# Designing a minibinder against a Hahellaceae HIT family protein

A leucine on one of the target's helices stood out at this site, with a loop and a helix of the starting binder gathered around it. The target was a HIT family protein from Hahellaceae, and the binder was a 79-residue miniprotein.

Target sequence: MQWLSLAVSDCRFCGLVKGTETASVIHQDKDCLAMMDLFPISPGHLLIVPTRHVERFDELTLEELDALSRMTHKLSAAVMLTQLKAKQRPDGYNILNNNGTVAQQHLPHLHIHIIPRYKRDLLKVTGHLFLHAPGLFIAKARRKRLDEQAQLLGSSLAGL

Starting binder: SKLKKMLKKLMKAMKELGKVAKKLMKKMKKALKEEGIPEEDVEDDAEYFTEEEQQELQNLQFKVLMLMEGAPYLYHQEQ

Predicted complex (target, then binder):
Amino acid sequence: MQWLSLAVSDCRFCGLVKGTETASVIHQDKDCLAMMDLFPISPGHLLIVPTRHVERFDELTLEELDALSRMTHKLSAAVMLTQLKAKQRPDGYNILNNNGTVAQQHLPHLHIHIIPRYKRDLLKVTGHLFLHAPGLFIAKARRKRLDEQAQLLGSSLAGL
Amino acid sequence: SKLKKMLKKLMKAMKELGKVAKKLMKKMKKALKEEGIPEEDVEDDAEYFTEEEQQELQNLQFKVLMLMEGAPYLYHQEQ
């Protein structure tokens, strides 16, 4: 039985959790949802969210913190094992989590970014950001590639 | 509106990011020319920048990312 948390009516992550929104899903269980970022700044850029609508990291229960932290750890390992671009594995990754509007949290549902990093990508991340700006509200063209990356990450995750 | 304010912040942040990125790209290309190293032979572009420059660039990249993430959310709320 899949647990659905009641969502704030306009929360896109809650819609994704309960299935009224679509995403390139990597993994979903009762505690966490992991999916590809719609506007990736690197190949394999992904998000992990708790299934309950909670805004900040400090508002997690200890059980939720344990589940979210373990999933983040496993997906970080999966990222390092997955050929996410042209038969290339990442050389590292960033984990980013912003809590509060003054810390630039603009979506009021807690989410953790895992951003795979590659040699020679420091300036390329800037290029990816500029590439996404014209299509900020139209992301359909990337869905096939994101679905493929989600499947690769999901397979790596299952092997752990 | 909140969306209009966020889009203005996004455009301003993108201009700043572009300016810093262009400056760093020029710095790296100058160093490569002086050393006689072709651009295609560069293993890691970050090696040409100080930690402070790398941090400044990354801070701007993440700021832009957060604003790009927020704008569609406000668009849907303000429909």

That leucine was the target's L122. Nearby lay a greasy stretch including L123, L129 and F130, and further along came a histidine-rich patch with H106, H111 and H113. The binder met these with its first helix, a connecting loop and its second helix. Every structure and outcome here was computed, and none was measured at the bench. Each trial started from the best design so far and was compared with it.

## Trial 1: F62Q and Q77M

In the presence of F62Q and Q77M, predicted binding appeared diminished. The binder's F62, on the second helix, had rested against target N94, L96 and I115, whereas glutamine reached only L96. Binder Q58 also lost its hydrogen bond to target R117. Since M77 touched target D10 just as Q77 had, losing the ring was the likelier cause, though neither change was tried alone.

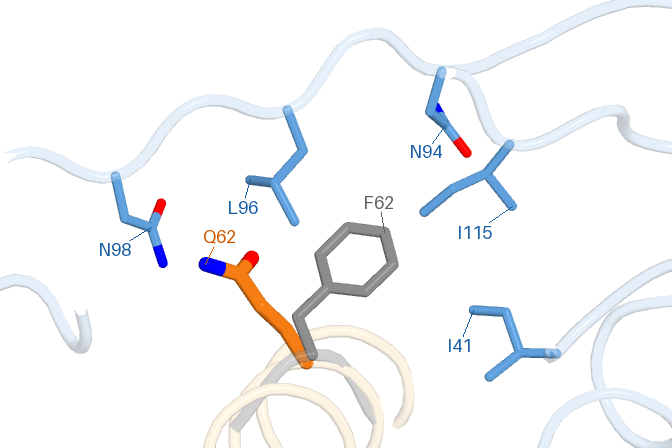
F62Q near target N94, L96 and I115, with the old side chain in gray, the new one in orange and target residues in blue. Here and below, any dashes link polar atoms that lie close in one sampled model; some don't hold up in repeat predictions, and the text doesn't count them.

## Trial 2: A21D and Y75F

When it came to A21D and Y75F, modelled binding got much worse, and no reliable complex emerged. A21, on the binder's first helix, had sat against target T126, and Y75, on the second, against target F137. Burying a charge in an alanine-sized space seemed more disruptive than removing a hydroxyl, but the pairing left that unproven.

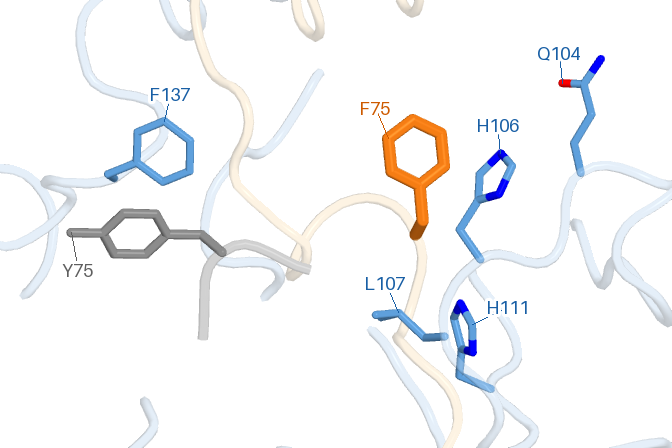
Y75F with target H106, L107 and F137, the variant laid onto the earlier design's pose.

## Trial 3: L67N and E69L

With L67N and E69L, predicted binding came out far weaker than for the best design so far, and the binder's placement became uncertain. Its L67 had leaned on target H106, while E69 had hydrogen bonded to target H111 and H113. Leucine would remove the repulsion between E69 and target D37, but it could not make those bonds. Asparagine at 67 may have added to the damage.

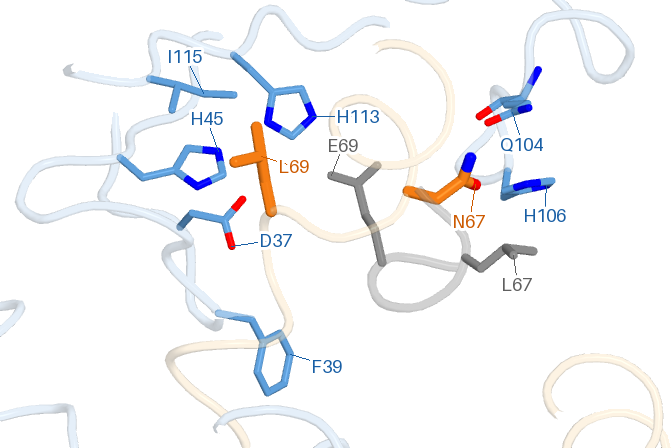
E69L and L67N near target D37, H106 and H113, the variant laid onto the earlier design's pose.

## Trial 4: E40R and G70R

Evaluated together, E40R and G70R gave a binder predicted to be looser than the best design so far. Loop position 40 only grazed target R120 with either side chain. On the second helix, R70 reached target H106, but binder M6 lost that histidine and binder Y73 lost target P108. The long arginine may have crowded its neighbors.

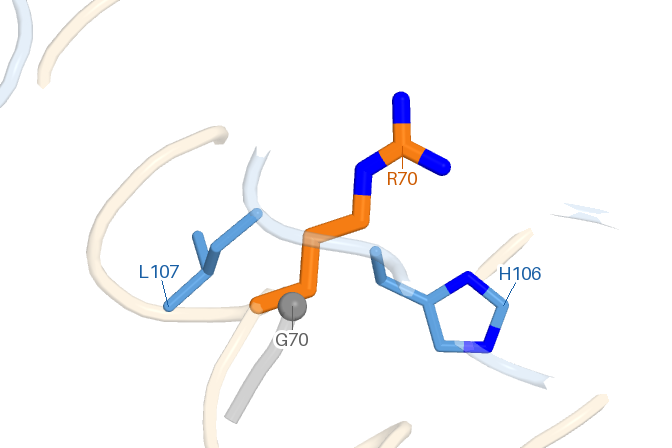
G70R beside target H106 and L107.

## Trial 5: L57M and H76F

In the variant carrying L57M and H76F, predicted recognition of the target was much poorer. M57 still lay against target L122, and F76 found target W3 where the histidine had lacked a steady partner. Binder A21 slipped off target T126, but the contacts did not account for so large a drop.

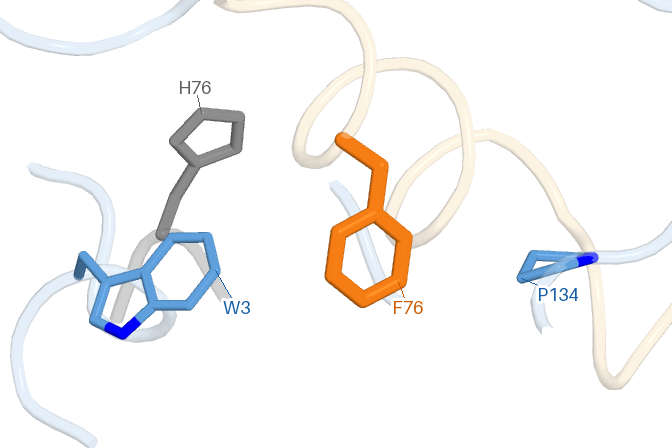
H76F near target W3 and P134, with the old binder laid onto the new pose.

## Trial 6: L17V and M25L

With L17V and M25L present, computed binding appeared greatly diminished, leaving no trustworthy arrangement of the chains. On the binder's first helix, L17 had covered target T126 and F130, and M25 had reached target L123. Both replacements were hydrophobic but shorter, so reach or shape may have mattered.

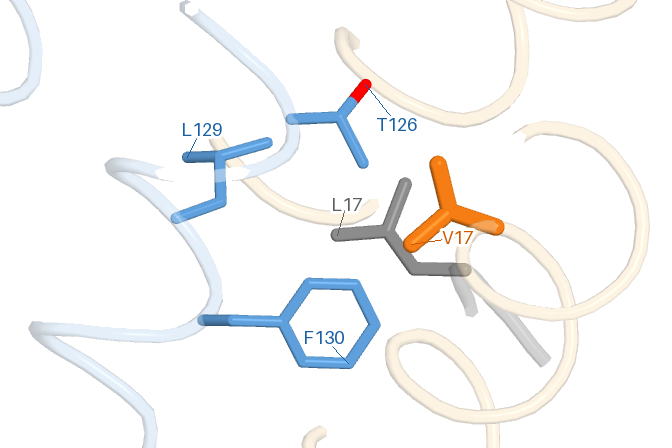
L17V facing target T126, L129 and F130.

## Trial 7: M68I

As for M68I, predicted binding got better. Methionine at this second-helix position had touched target L129, H132 and L136. Isoleucine kept L129 and H132 and traded L136 for F39 and A133. Elsewhere, binder P72 picked up target I138, while Y75 let go of target F137. A compact, branched side chain probably fitted this hydrophobic hollow more snugly. M68I was carried forward.

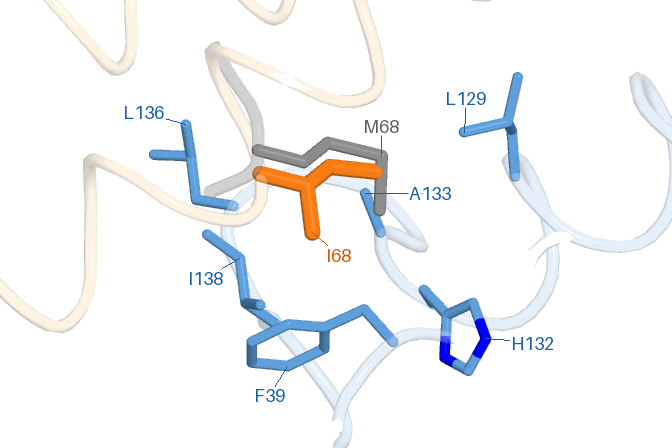
M68I among target F39, L129, H132, A133 and L136.

## Trial 8: L7N and Y73F

With L7N and Y73F, modelled binding came out far weaker than for the best design so far, with no dependable docking. Binder L7 had only brushed target L136, while Y73 had lain against target L107 and P108. The leucine might have supported the binder's own fold, or the tyrosine hydroxyl might have mattered, but the contacts did not settle it.

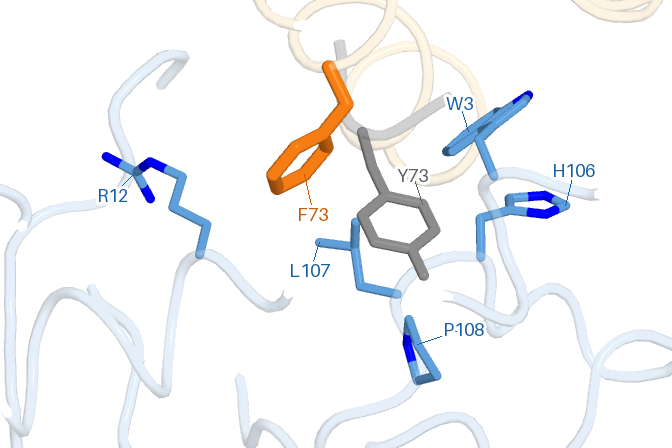
Y73F near target H106, L107 and P108.

## Trial 9: M14L and G18I

The pair M14L and G18I produced a binder expected to hold the target more loosely than the best design so far. On the first helix, M14 had spanned target F130 and A133, but leucine kept only A133. I18 now pressed on target F130, which glycine had scarcely reached. Binder L17 lost F130, and I68 lost target H132 and A133. Despite new contacts with target W3, the rearranged packing seemed a poor trade.

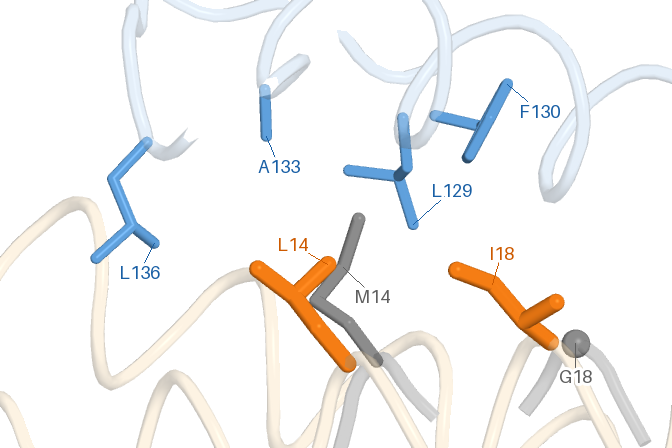
M14L and G18I beside target L129, F130 and A133.

## Trial 10: D44E and F62W

In the D44E and F62W variant, predicted recognition was far poorer, and the complex could not be modelled with confidence. The binder's loop residue D44 had hardly met target R120, whereas F62 had nestled among target I41, N94, L96 and I115. Tryptophan may have been too large there. Together with trial 1, this suggested a phenylalanine-sized pocket, although both trials included a second change.

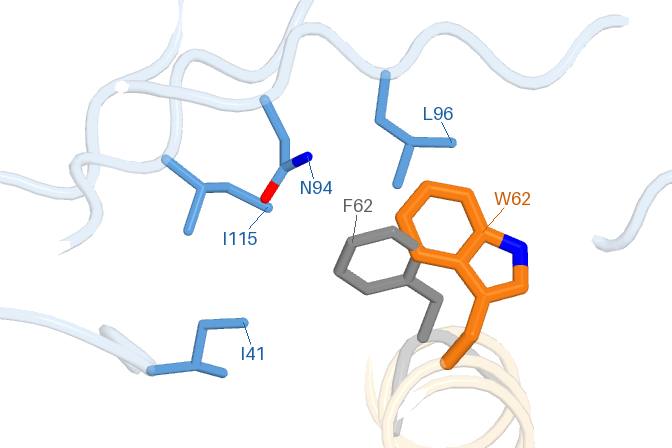
F62W among target I41, N94, L96 and I115.

## Trial 11: M14Q and E43R

In the presence of M14Q and E43R, predicted binding appeared sharply diminished, and no convincing pose remained. Glutamine put a polar group where binder M14 had met target F130 and A133. Arginine put a positive charge on the binder's loop, at the fringe of target K119 and R120. Either could have been costly.

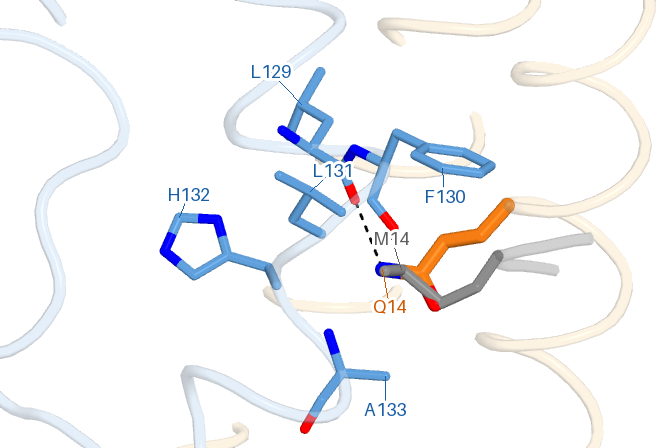
M14Q near target F130, H132 and A133.

## Trial 12: D44N

When it came to D44N, computed binding got worse. Both side chains merely skimmed target R120, and the contact that disappeared was a distant one, between binder P72 and target I138. The aspartate's charge may have complemented this basic loop of the target. If so, charge alone did not rescue glutamate when it accompanied F62W.

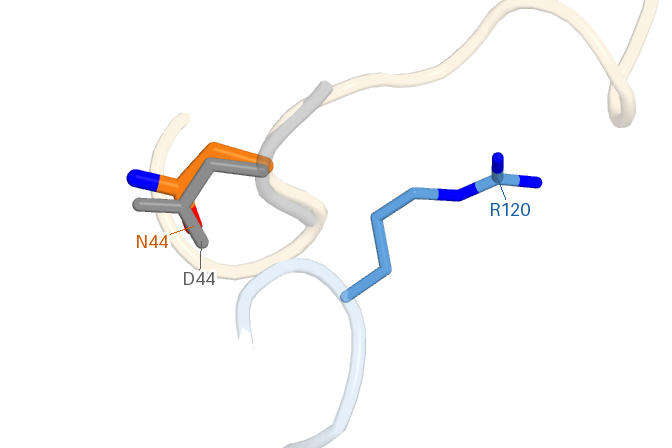
D44N next to target R120.

## Trial 13: L7F

With L7F, predicted binding came out much weaker than for the best design so far. Leucine had been at the edge of target L136, and phenylalanine made contact with target F137. However, binder I68 lost target H132 and P72 lost target I138. Like the asparagine tried earlier, the ring may have disturbed how the binder's helices sat together.

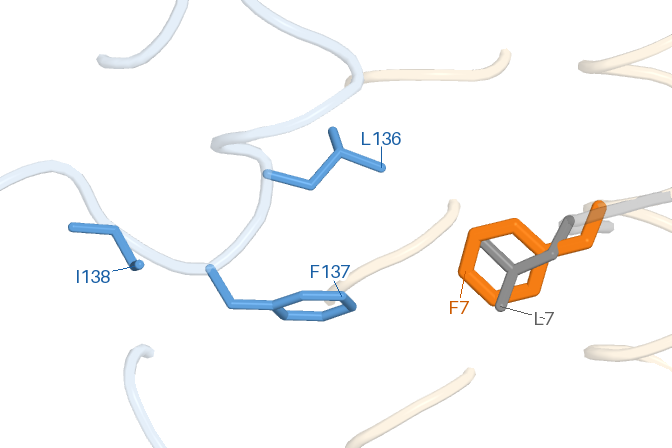
L7F near target L136, F137 and I138.

## Trial 14: Q61H

Evaluated alone, Q61H gave a binder predicted to be far looser than the best design so far, with no well-defined position on the target. Q61, on the second helix, had hydrogen bonded to target T126 and the backbone of L122 while lying against V125 and L129. A rigid histidine ring probably could not reproduce the geometry of that flexible amide.

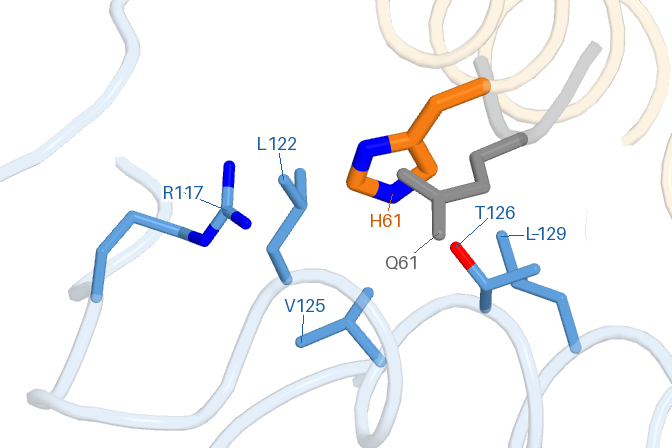
Q61H among target L122, V125, T126 and L129.

## Trial 15: M25F and E39S

In the variant with M25F and E39S, modelled recognition was much poorer, and the pose was unreliable. Binder M25 had touched target L123, and E39 had bonded to target R120 through its backbone. Serine could in principle keep that bond, though not the charge. As in trial 6, methionine's flexibility may have been missed, but position 25 was never changed alone.

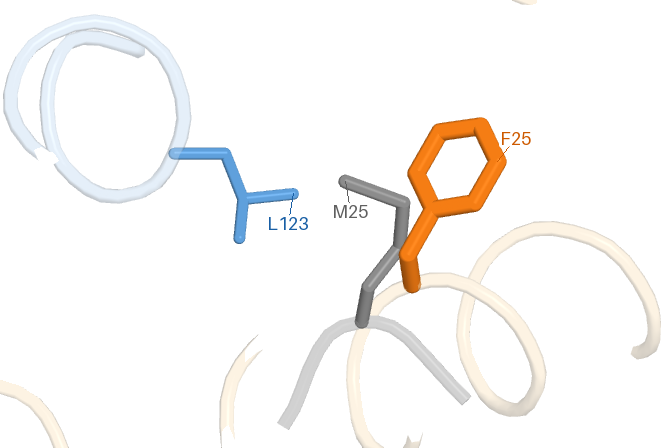
M25F beside target L123.

## Trial 16: A46R and M66F

With A46R and M66F present, predicted binding appeared enhanced. In the binder's loop, A46 had only grazed target L122. Arginine lay along it, formed a salt bridge with target D121 and hydrogen bonded to the backbone of Y118 and K119, despite the like charge of target R117 nearby.

On the second helix, M66 had touched target Q104 and H113, whereas F66 met L96, N98 and Q104. Binder M28 took over target L123 from M25, and F62 gave up target N94 and I115. Either the polar network or the new ring could have driven the gain, and both changes were kept.

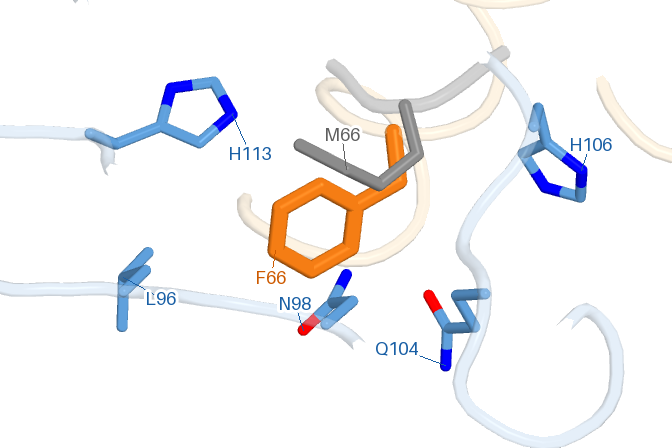
M66F near target L96, N98, Q104 and H113.

## Trial 17: P72H and H76K

As for P72H and H76K, both on the second helix, computed binding got better. P72 had been touching target W3 and F39, and histidine retained only F39. H76 had bonded to the backbone of target S9, while lysine had no steady partner. Binder Y75 regained target F137, though V42 lost its backbone bond to target R120. The contacts offered little explanation, but removing proline may have relaxed the helix. Both changes were carried forward.

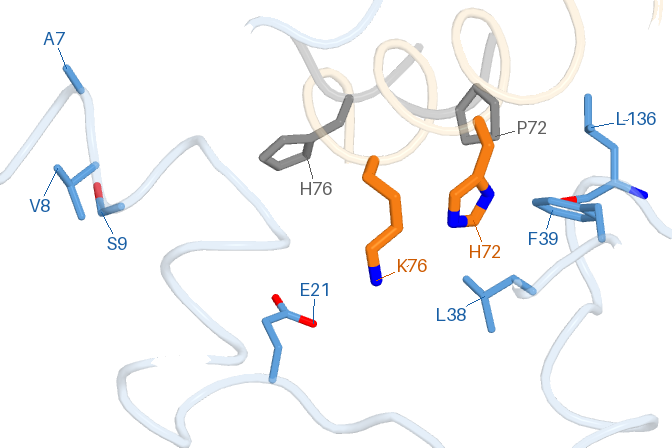
P72H and H76K near target S9, F39 and L136.

## Trial 18: L17I

With L17I, predicted binding came out about equal to that of the best design so far. Isoleucine covered target T126 and F130 as leucine had, although binder L67 lost target H106. Beside the earlier valine variant, this hinted that size mattered more than branching here. Leucine was retained.

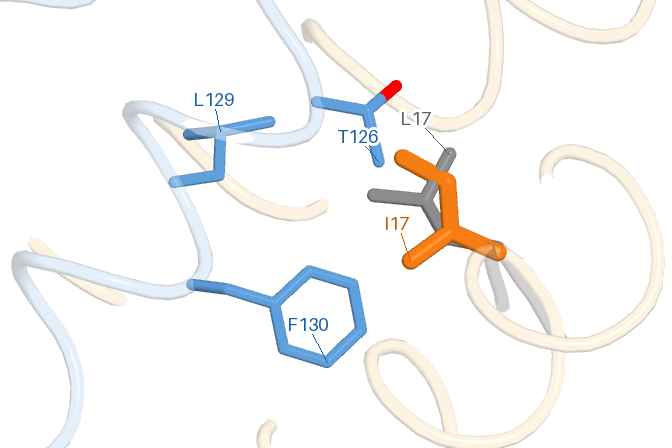
L17I facing target T126, L129 and F130.

## What this target wants from a binder

The best design overall came from trial 17 and carried A46R, M66F, M68I, P72H and H76K. Its interface was modelled with confidence, and its predicted binding was far better than at the start.

Final binder: SKLKKMLKKLMKAMKELGKVAKKLMKKMKKALKEEGIPEEDVEDDREYFTEEEQQELQNLQFKVLFLIEGAHYLYKQEQ

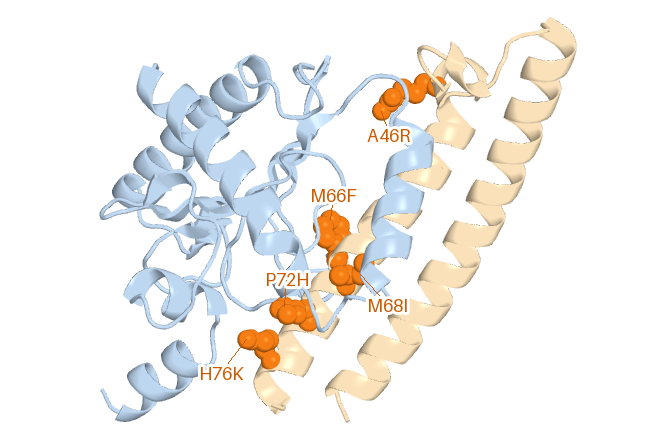
The final complex, with the target in pale blue, the binder in pale orange and side chains that differ from the start as orange spheres.

The predictions favored enclosing target L122 with binder D45, R46, F49, Q54 and L57, with the arginine also pairing with target D121. They favored glutamine at binder position 61, bonding to target T126 and the L122 backbone, and glutamate at 69 facing target H111 and H113.

Hydrophobic contacts carried much of the rest. The preferred binder had phenylalanines at 62 and 66 around target L96, isoleucine at 68 near target F39, and tyrosines at 73 and 75 against target L107 and F137. Along the target's T126 to A133 stretch, it had methionine at 14, leucine or isoleucine at 17, and a small alanine at 21.

The clearest things to avoid, each predicted to hurt on its own, were histidine at binder position 61, phenylalanine at 7 and asparagine at 44. Paired changes also argued, less firmly, against polar groups at 14, 21 or 62, tryptophan at 62, and replacing M25 or E69. Extra contacts did not guarantee a better prediction, especially when they displaced existing ones.